# Fitting an antibody to a plasmid stabilization protein

The surface we set our antibody against was mostly helical, with charged side chains beside a hydrophobic patch. It belonged to a plasmid stabilization protein from an unclassified Stenotrophomonas. All structures and binding effects here were predicted by a model, and none was an experimental finding.

The target: MTVTWKPTALEDRHRLLEAALLLAIAKPDPHLFAAAVARDESFQAEGAGLDGVATFKRGPEPGSYVYTTQDGHFVLLYSRDSGQVEIERVYPARSNWKSTV

The starting antibody Fv: VH: EVQLQESGPGLVKPGGSLSLSCAASGFTIENYILSWVRQTPERGLEWVAYIRFSGKTYYAPSTVKGRFTVSRDNAKNTLYLQMNSLTSEDTAVYYCAANEPVLLFFFQYWGQGTLVTVSS VL: DIQMTQSPASLSASVGDRVTITCRASENIVVVLAWYQQKPGKSPKLLVYNANKLQEGVPSRFSGSGSGTDFSLTISSLQPEDFATYYCQHGNVRTATFGSGTKLEIK

Modelled complex:
Amino acid sequence: MTVTWKPTALEDRHRLLEAALLLAIAKPDPHLFAAAVARDESFQAEGAGLDGVATFKRGPEPGSYVYTTQDGHFVLLYSRDSGQVEIERVYPARSNWKSTV
Amino acid sequence: EVQLQESGPGLVKPGGSLSLSCAASGFTIENYILSWVRQTPERGLEWVAYIRFSGKTYYAPSTVKGRFTVSRDNAKNTLYLQMNSLTSEDTAVYYCAANEPVLLFFFQYWGQGTLVTVSS
Amino acid sequence: DIQMTQSPASLSASVGDRVTITCRASENIVVVLAWYQQKPGKSPKLLVYNANKLQEGVPSRFSGSGSGTDFSLTISSLQPEDFATYYCQHGNVRTATFGSGTKLEIK
């Protein structure tokens, strides 16, 4: 059983880090960037655990599923197939992510 | 073992062109940001270009001035640099580099380097 | 553009010494700084990223510190294989900038 990240999901993670860096410089507030790095480490860890989840919340399309991060602020959109989990997108939970899929 | 290997050294006359390649092994490049960095004793390490895993490209300003094009071929697990209109100031050791997205702007893995000489 | 100023340019030390090299950014870069080691004829090797995070496989005698504009790399007990040139580097979405290097030589 493996979990992989699609390029689209990796781009989402990267953009979140870039936005946090720009904000941390602009305020300035270095804790904003440090928090974003810690958050991305949590994405990696929680995503890696998706292959062990016993229940799956269905996503907006057939074969897609959603996982809300433990802090409640983000959604991982993923698919499952034959012992493989593929994470496709990372969205803020309070965005219009359902309308963009 | 993660490995990057640039094409062999090149000698080209001023005004000429050269294409560099960088083959990856031990990992797939699909999920990596890929970069070219060059080095001379006079100027030290200089970033040249990078290409995101999405295919979007960025170039060092003023240094390359539209003369260089970076590309990736995920199916061949290979990064490329097309260099045109070369001058003697482009003589350097060229490294390819790769990083995971979480490393943002840092160069996690490096190739062994290949010497490009632009000389009459 | 952000400039990275390393000091000293060279340093002589003995095996077992504790050495510290520094890097100053011309602007606040928060913690977006890396340290690399390069031996003659070899490519650079990433040691530290985000100012104080040790890259996997790097010996624990290496450590980084700093935030804002002032950063340092410390080797707590110098080993024979640590004689090399060390570079700091900052990057953002548009560019990457390296320091000029600190050559660490055996005394």
């Amino acid at each position: 059983m493996t979990v992989t990240w699609k390029p689209t999901a990796l781009e989402d993670r990267h953009r979140l880090l870039e936005a946090a860096l720009l904000l941390a410089i602009a305020k300035p507030d270095p804790h904003l960037f440090a928090a974003a790095v810690a958050r991305d480490e949590s994405f990696q860890a929680e995503g890696a655990g998706l292959d062990g989840v016993a229940t799956f919340k269905r996503g907006p399309e057939p074969g897609s599923y959603v996982y809300t991060t433990q802090d409640g602020h983000f959604v991982l959109l993923y698919s499952r197939d034959s012992g493989q989990v593929e994470i496709e997108r990372v969205y803020p939970a309070r965005s219009n992510w359902k309308s963009t899929v | 073992e993660v490995q990057l290997q640039e094409s062999g050294p090149g000698l080209v006359k001023p005004g000429g062109s050269l294409s560099l390649s960088c083959a990856a092994s031990g990992f797939t490049i699909e999920n990596y940001i890929l970069s070219w960095v060059r080095q001379t004793p006079e100027r030290g390490l200089e970033w040249v270009a990078y290409i995101r895993f999405s295919g979007k490209t960025y170039y060092a300003p003023s240094t390359v001035k539209g003369r260089f094009t970076v590309s990736r071929d995920n199916a061949k697990n290979t990064l490329y640099l097309q260099m045109n209109s070369l001058t003697s100031e482009d003589t350097a050791v060229y490294y390819c580099a790769a990083n995971e997205p979480v490393l943002l702007f840092f160069f996690q893995y490096w190739g062994q380097g290949t010497l490009v000489t632009v000389s009459s | 553009d952000i400039q990275m100023t390393q000091s000293p340019a060279s340093l002589s030390a003995s095996v077992g010494d504790r050495v510290t090299i520094t890097c100053r950014a011309s602007e606040n870069i928060v913690v977006v700084l890396a340290w690399y080691q390069q031996k003659p004829g070899k490519s650079p090797k990433l040691l530290v990223y985000n100012a104080n995070k040790l890259q996997e496989g790097v010996p624990s005698r290496f450590s980084g510190s700093g935030s804002g504009t002032d950063f340092s790399l410390t080797i707590s007990s110098l080993q024979p294989e640590d004689f090399a040139t060390y570079y700091c580097q900052h990057g953002n979405v548009r560019t990457a900038t390296f320091g000029s290097g600190t050559k660490l030589e055996i005394k």

I call binder residues heavy or light, numbered sequentially along each chain; all others are the target's. At the start, CDR-H2 faced Leu10, Glu11, His14 and Glu18, while CDR-H3 and CDR-L1 shared the hydrophobic stretch from Leu17 to Phe33. Each mutant was built on the best design so far, the incumbent, and judged against it.

## 1. Heavy L104D and light V30L

Heavy Leu104 lay against Leu17 and Phe33, and light Val30 against Ala24, Ile25 and Pro30. Under heavy L104D and light V30L, predicted affinity moved downward. No reliable pose emerged, though placing a charge in a hydrophobic patch was a plausible cost.

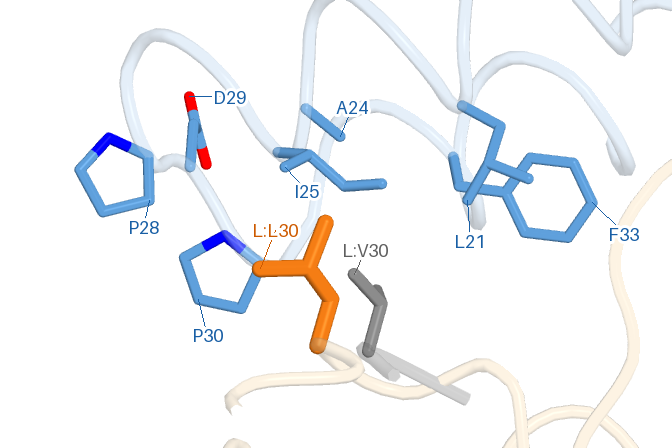
Light V30L is shown near target Ala24, Ile25 and Pro30, with the old side chain gray, the new one orange and target residues blue. Dashes in these pictures mark polar contacts in a single prediction; only those that persist from model to model count as bonds in the text.

## 2. Heavy F53H and light V30H

Heavy Phe53 touched Leu10 and Glu11, while light Val30 met Ala24, Ile25 and Pro30. If both became histidine, binding was predicted to be poorer. The model could not place this mutant confidently; perhaps histidine was too polar for one site or both.

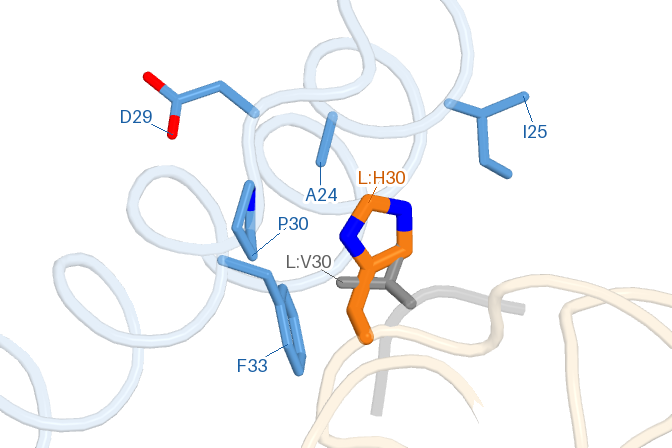
Light V30H is shown near target Ala24, Ile25 and Pro30.

## 3. Heavy S54N

Heavy Ser54 rested against Glu11. The predicted effect of S54N on binding was neutral, so serine stayed. Asparagine only grazed Glu11 and Arg15, suggesting a peripheral position.

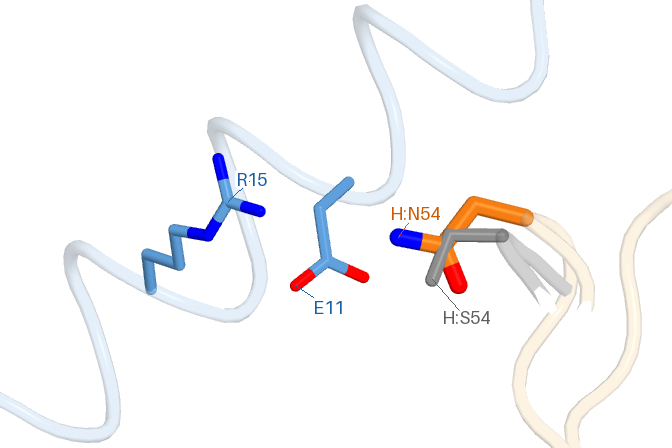
Heavy S54N appears with target Glu11 and Arg15.

## 4. Heavy R52Y and light N28W

Heavy Arg52 formed salt bridges with Glu11 and Glu18, and both leaned on and hydrogen-bonded to His14. Light Asn28 brushed Pro28. Against the target, this mutant performed worse than the incumbent in the model. There was no trustworthy pose. Losing the salt bridges was an obvious suspect, but neither substitution was tested alone.

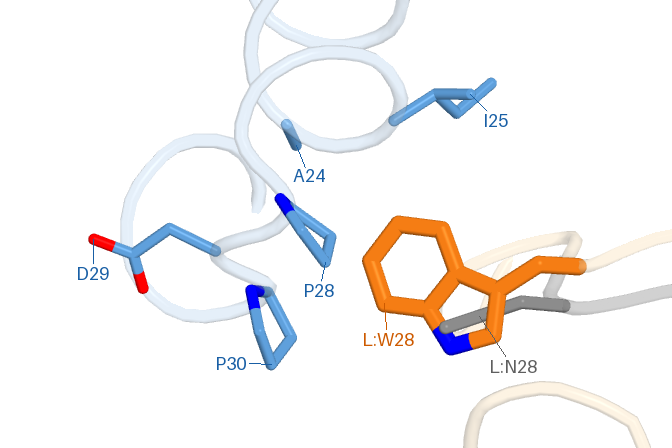
Light N28W appears near target Ile25, Pro28 and Pro30.

## 5. Light V32A

Light Val32 sat against Leu21. V32A was expected to improve binding, and this mutant became the incumbent. Alanine still touched Leu21, so the contacts did not explain the gain. Possibly, removing valine's branches let the surfaces settle together more comfortably.

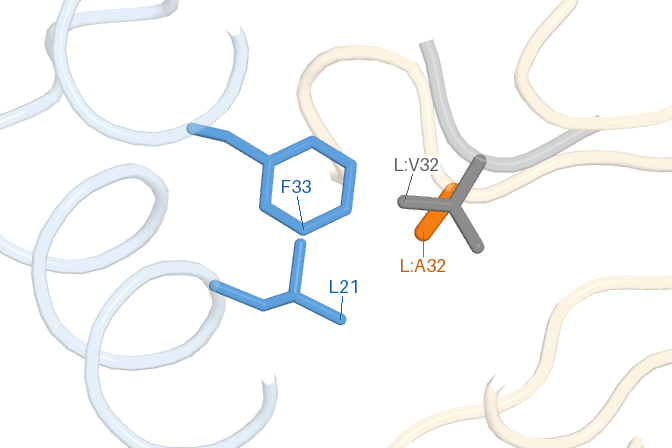
Light V32A is drawn with target Leu21 and Phe33.

## 6. Heavy F105Q

In the new incumbent, heavy Phe105 lay against Glu18. Probably, by the model's account, F105Q left binding about as tight, and it was not kept. Glutamine made no lasting contact, and light Val30 lost Ala24. Meanwhile heavy Leu104 reached Leu21 and light Arg94 formed a salt bridge with Glu18, which may have compensated.

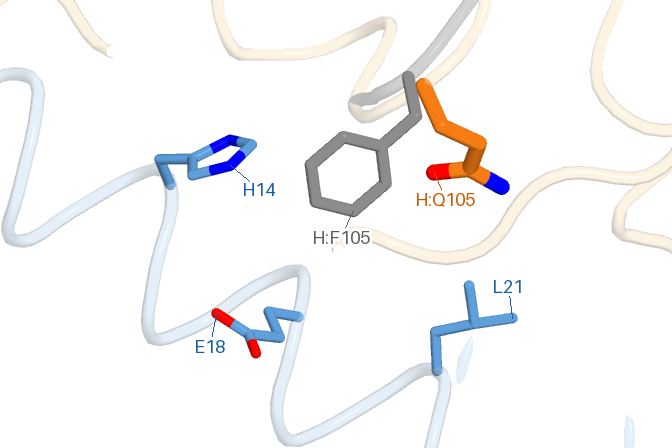
Heavy F105Q is drawn with target His14, Glu18 and Leu21.

## 7. Light N92D

Light Asn92 only skimmed Leu21. Under N92D, predicted affinity hardly moved, and the incumbent stood. Aspartate found no steady partner, and heavy Pro101 lost a backbone hydrogen bond to His14. Apparently the new charge had nothing to engage.

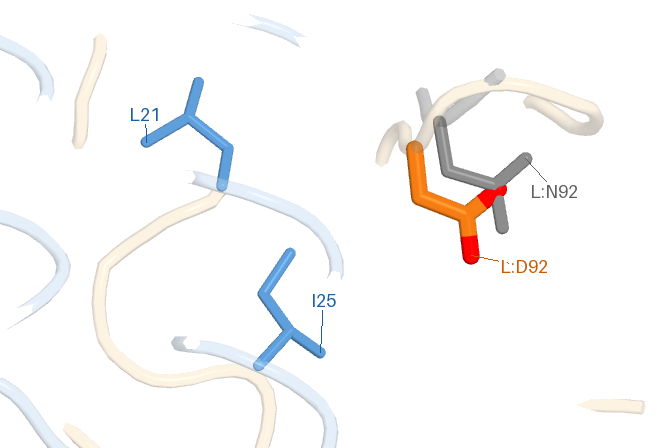
Light N92D is shown with target Leu21 and Ile25.

## 8. Heavy F105N

We returned to heavy Phe105 and its contact with Glu18. If F105N was made, modelled binding was likely to be comparable, so phenylalanine remained. Asparagine had no persistent contact, and heavy Arg52 lost its hydrogen bond to His14. With both amides tolerated, the ring seemed dispensable.

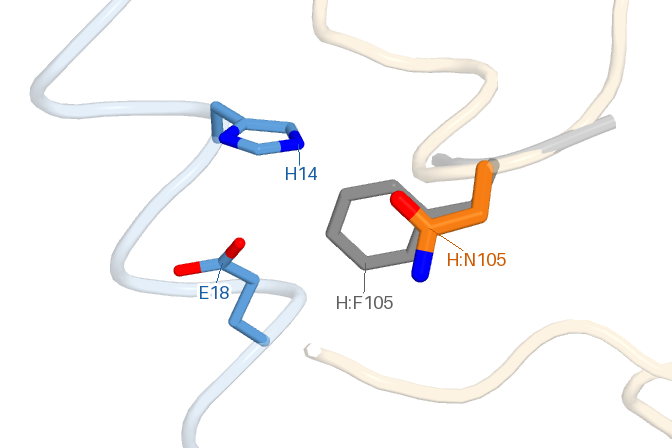
Heavy F105N is shown with target His14 and Glu18.

## 9. Heavy V102W and light V30Y

Heavy Val102 grazed Leu17 and Asp40, and light Val30 covered Ala24, Ile25 and Pro30. The computed effect of heavy V102W with light V30Y was detrimental. Tryptophan reached Phe33 and Val37, and tyrosine met Ile25 and Ala26. However, heavy Leu104 lost Phe33, light Ala32 lost Leu21, and heavy Pro101 lost its bond to His14. The added bulk may have displaced contacts that already fitted.

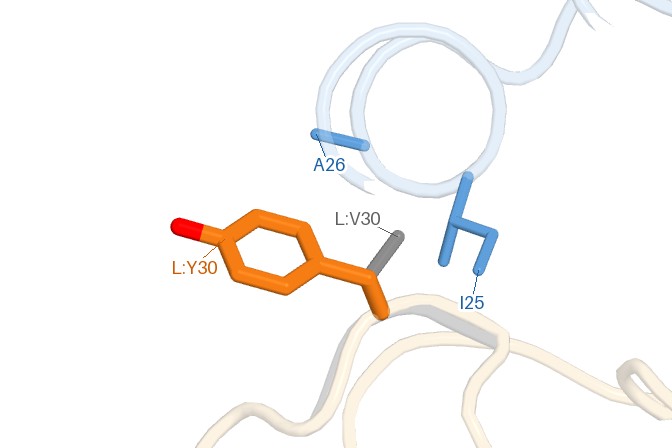
Light V30Y appears with target Ile25 and Ala26, the old binder overlaid on the new pose.

## 10. Light V30L

Here light Val30, beside Ala24, Ile25 and Pro30, changed alone. In the prediction, V30L performed on par with the incumbent and was set aside. Leucine kept those neighbors and added Leu21 and Phe33, so more contact brought no evident reward. This also pointed to heavy L104D as the liability in mutant 1, although the background had since changed.

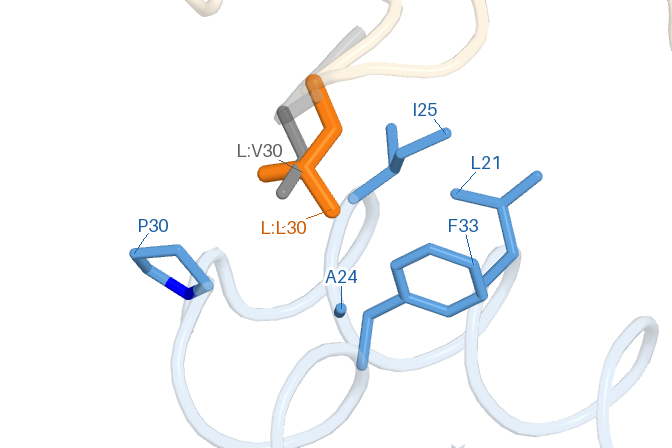
Light V30L appears among target Leu21, Ala24, Ile25, Pro30 and Phe33.

## 11. Heavy F53Y

Heavy Phe53 now lay across Pro7, Leu10 and Glu11. F53Y was expected to improve binding, and it was carried forward. Tyrosine kept those contacts and added His14. Heavy Leu104 gained Leu21 and a backbone hydrogen bond to His14, heavy Pro101 traded its own His14 bond for contact with Arg13, and heavy Glu30 lost Pro7. A ring with a polar tip plausibly suited this partly hydrophobic, partly polar surface.

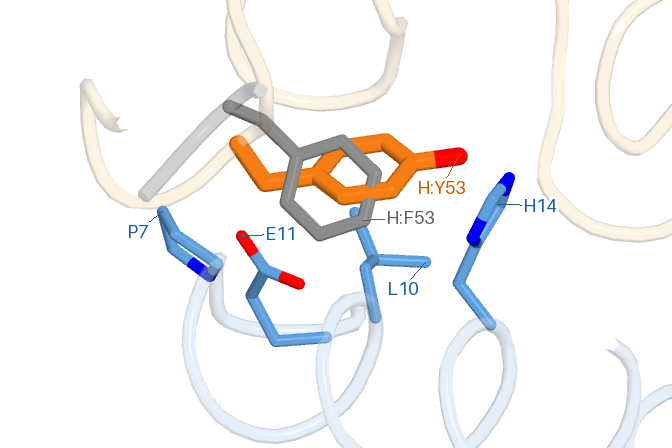
Heavy F53Y is drawn with target Pro7, Leu10, Glu11 and His14.

## 12. Light N92S

Light Asn92 had no regular partner in this incumbent. Probably, N92S left the modelled antibody binding just as tightly, and it was not adopted. Serine found no partner either, consistent with a position contributing little.

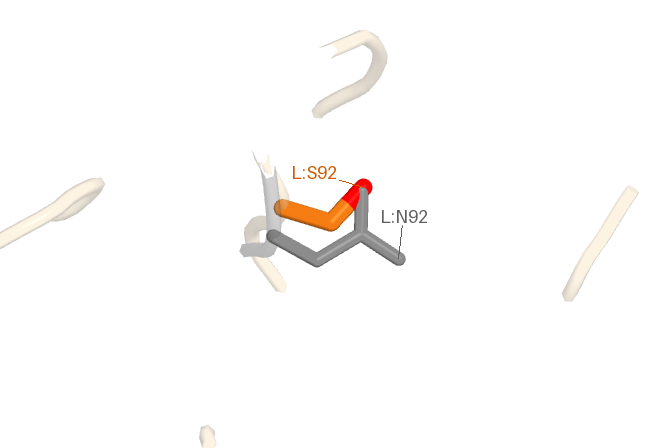
Light N92S is shown with no target residue near enough to draw.

## 13. Heavy K56E and light A96M

Neither heavy Lys56 nor light Ala96 held a stable contact with the target. Under heavy K56E and light A96M, predicted affinity moved upward, and both entered the incumbent. Glutamate formed a salt bridge with Arg15, despite the like charge of nearby Glu11, while methionine stayed unengaged. Heavy Glu30 regained Pro7, heavy Pro101 shifted from Arg13 to His14, and heavy Arg52 lost its packing against Glu11. The new bridge was the likeliest explanation, but no mutant separated the substitutions.

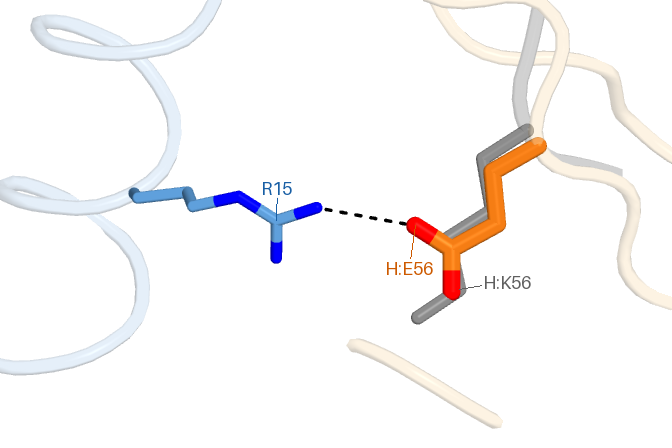
Heavy K56E is shown with target Arg15.

## 14. Heavy Y53W

Heavy Tyr53 spanned Pro7, Leu10, Glu11 and His14. If Y53W was made, binding was predicted to be far poorer. Tryptophan hydrogen-bonded to Glu11 but gave up Leu10. Although heavy Pro101 regained its His14 bond, heavy Ile33 lost His14, and the salt bridges from heavy Arg52 to Glu11 and heavy Glu56 to Arg15 disappeared. The larger ring presumably pushed its neighbors out of register.

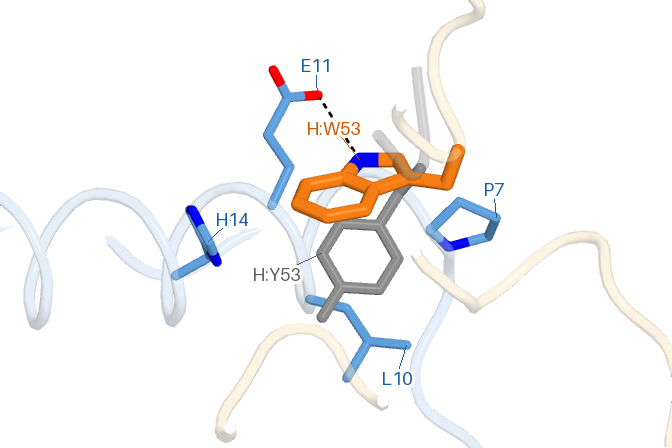
Heavy Y53W appears with target Pro7, Leu10, Glu11 and His14.

## 15. Light V31L and light N92S

Light Val31 rested on Phe33, and light Asn92 now brushed Leu21. The predicted effect of V31L with N92S was detrimental. Leucine kept Phe33, while serine made no lasting contact. Heavy Pro101 bonded to His14 and heavy Val102 gained Arg13 and Leu17, but heavy Tyr53 lost Leu10 and His14, and heavy Ile33 lost His14. Since N92S had earlier looked neutral, I suspected that the longer leucine shifted the pose.

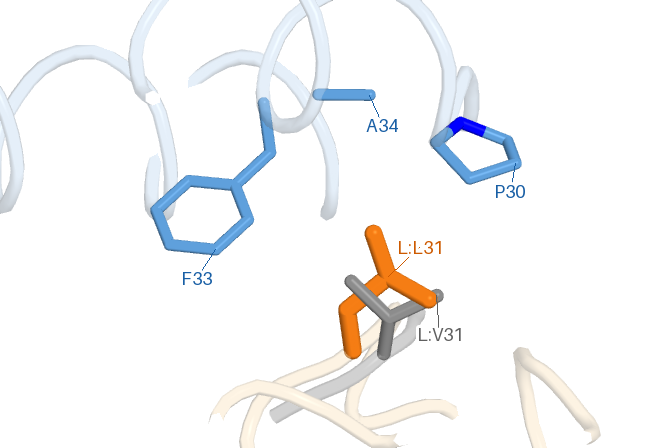
Light V31L appears with target Pro30, Phe33 and Ala34.

## 16. Light N92S and light R94K

Light Asn92 skimmed Leu21, and light Arg94 had no steady partner on the target. In the model, N92S with R94K performed worse than the incumbent. Neither new side chain engaged the target, so the contacts offered no explanation. Mutant 12 cast suspicion on R94K without settling the matter.

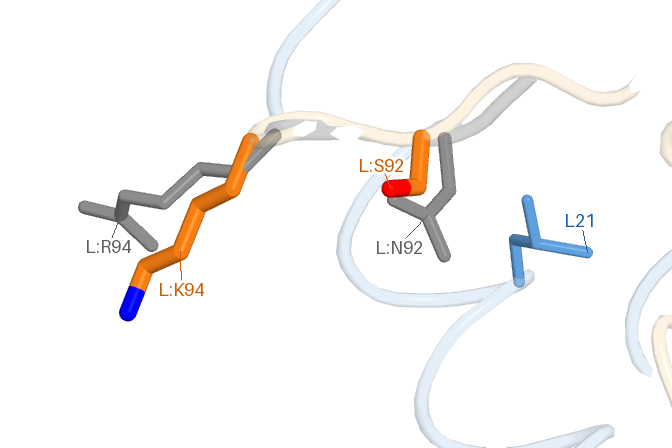
Light N92S and R94K are drawn with target Leu21.

## 17. Heavy Y53F and heavy F105Y

Heavy Tyr53 covered Pro7, Leu10, Glu11 and His14, and heavy Phe105 touched His14 and Glu18. Y53F with F105Y was expected to weaken binding. Heavy Tyr105 hydrogen-bonded to His14 and Glu18, heavy Pro101 bonded to His14, and heavy Val102 gained Leu17. Yet heavy Phe53 held only Leu10 and Glu11, and heavy Leu104 lost its backbone bond to His14. Undoing mutant 11 probably outweighed the new bonds.

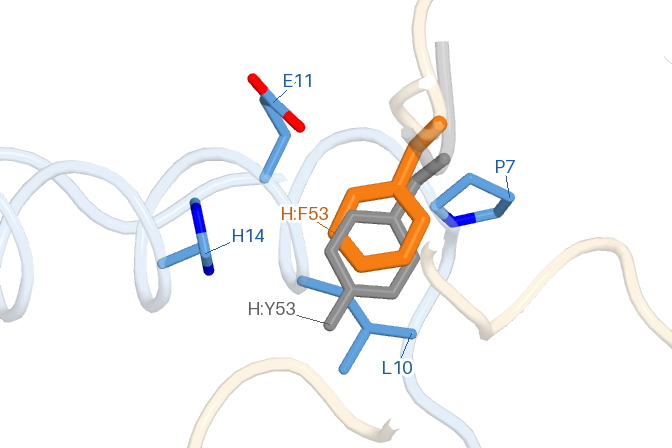
Heavy Y53F is drawn with target Pro7, Leu10, Glu11 and His14.

## 18. Heavy N31S and heavy F106A

Heavy Asn31 leaned on Leu10, while heavy Phe106 had no persistent target contact. Probably, N31S with F106A left computed binding about as tight, and neither was kept. Serine grazed Trp5 and Leu10, and alanine remained unengaged. Light Val30 gained Leu21, whereas heavy Leu104 and Phe105 lost packing against His14 and light Asn50 lost Phe33. Neither replaced side chain seemed essential.

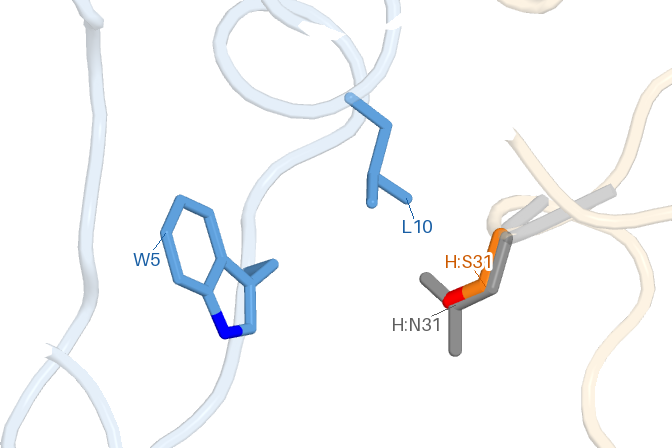
Heavy N31S is shown with target Trp5 and Leu10.

## The final design and what the target favored

The overall best was mutant 13, carrying heavy F53Y and K56E with light V32A and A96M. Its predicted binding was far better than the start's, and its interface was modelled with moderate confidence.

Its sequence: VH: EVQLQESGPGLVKPGGSLSLSCAASGFTIENYILSWVRQTPERGLEWVAYIRYSGETYYAPSTVKGRFTVSRDNAKNTLYLQMNSLTSEDTAVYYCAANEPVLLFFFQYWGQGTLVTVSS VL: DIQMTQSPASLSASVGDRVTITCRASENIVVALAWYQQKPGKSPKLLVYNANKLQEGVPSRFSGSGSGTDFSLTISSLQPEDFATYYCQHGNVRTMTFGSGTKLEIK

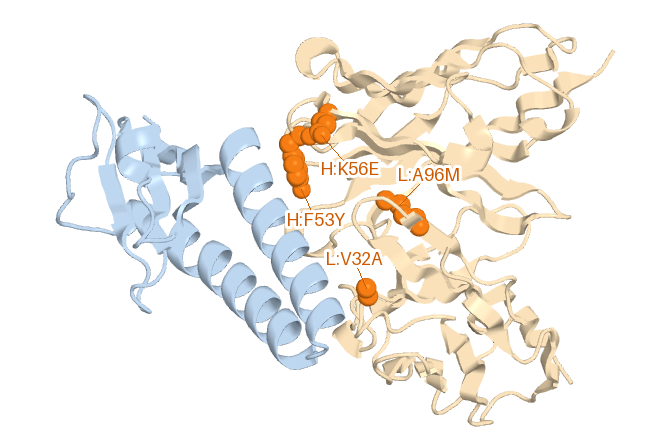
The whole final complex is shown with the target pale blue, the binder pale orange and side chains that differ from the start as orange spheres.

So what did this target want? Around His14, the predictions favored tyrosine at heavy 53, flanked by complementary charges: heavy Arg52 for Glu11 and Glu18, and heavy Glu56 for Arg15, though both charges were tested only in paired substitutions. On the hydrophobic patch, they favored modest aliphatic side chains: heavy Leu104 against Leu17, Leu21 and Phe33, alanine at light 32, valine at light 31, and valine or leucine at light 30. Heavy 54, heavy 105 and light 92 tolerated the single substitutions tried, without gain.

The predictions argued most strongly against tryptophan at heavy 53. Less certainly, they discouraged charge at heavy 104, replacing heavy Arg52 or light Arg94, and large rings at heavy 102 and light 30. They tended to favor new contacts only where the existing packing and salt bridges largely survived.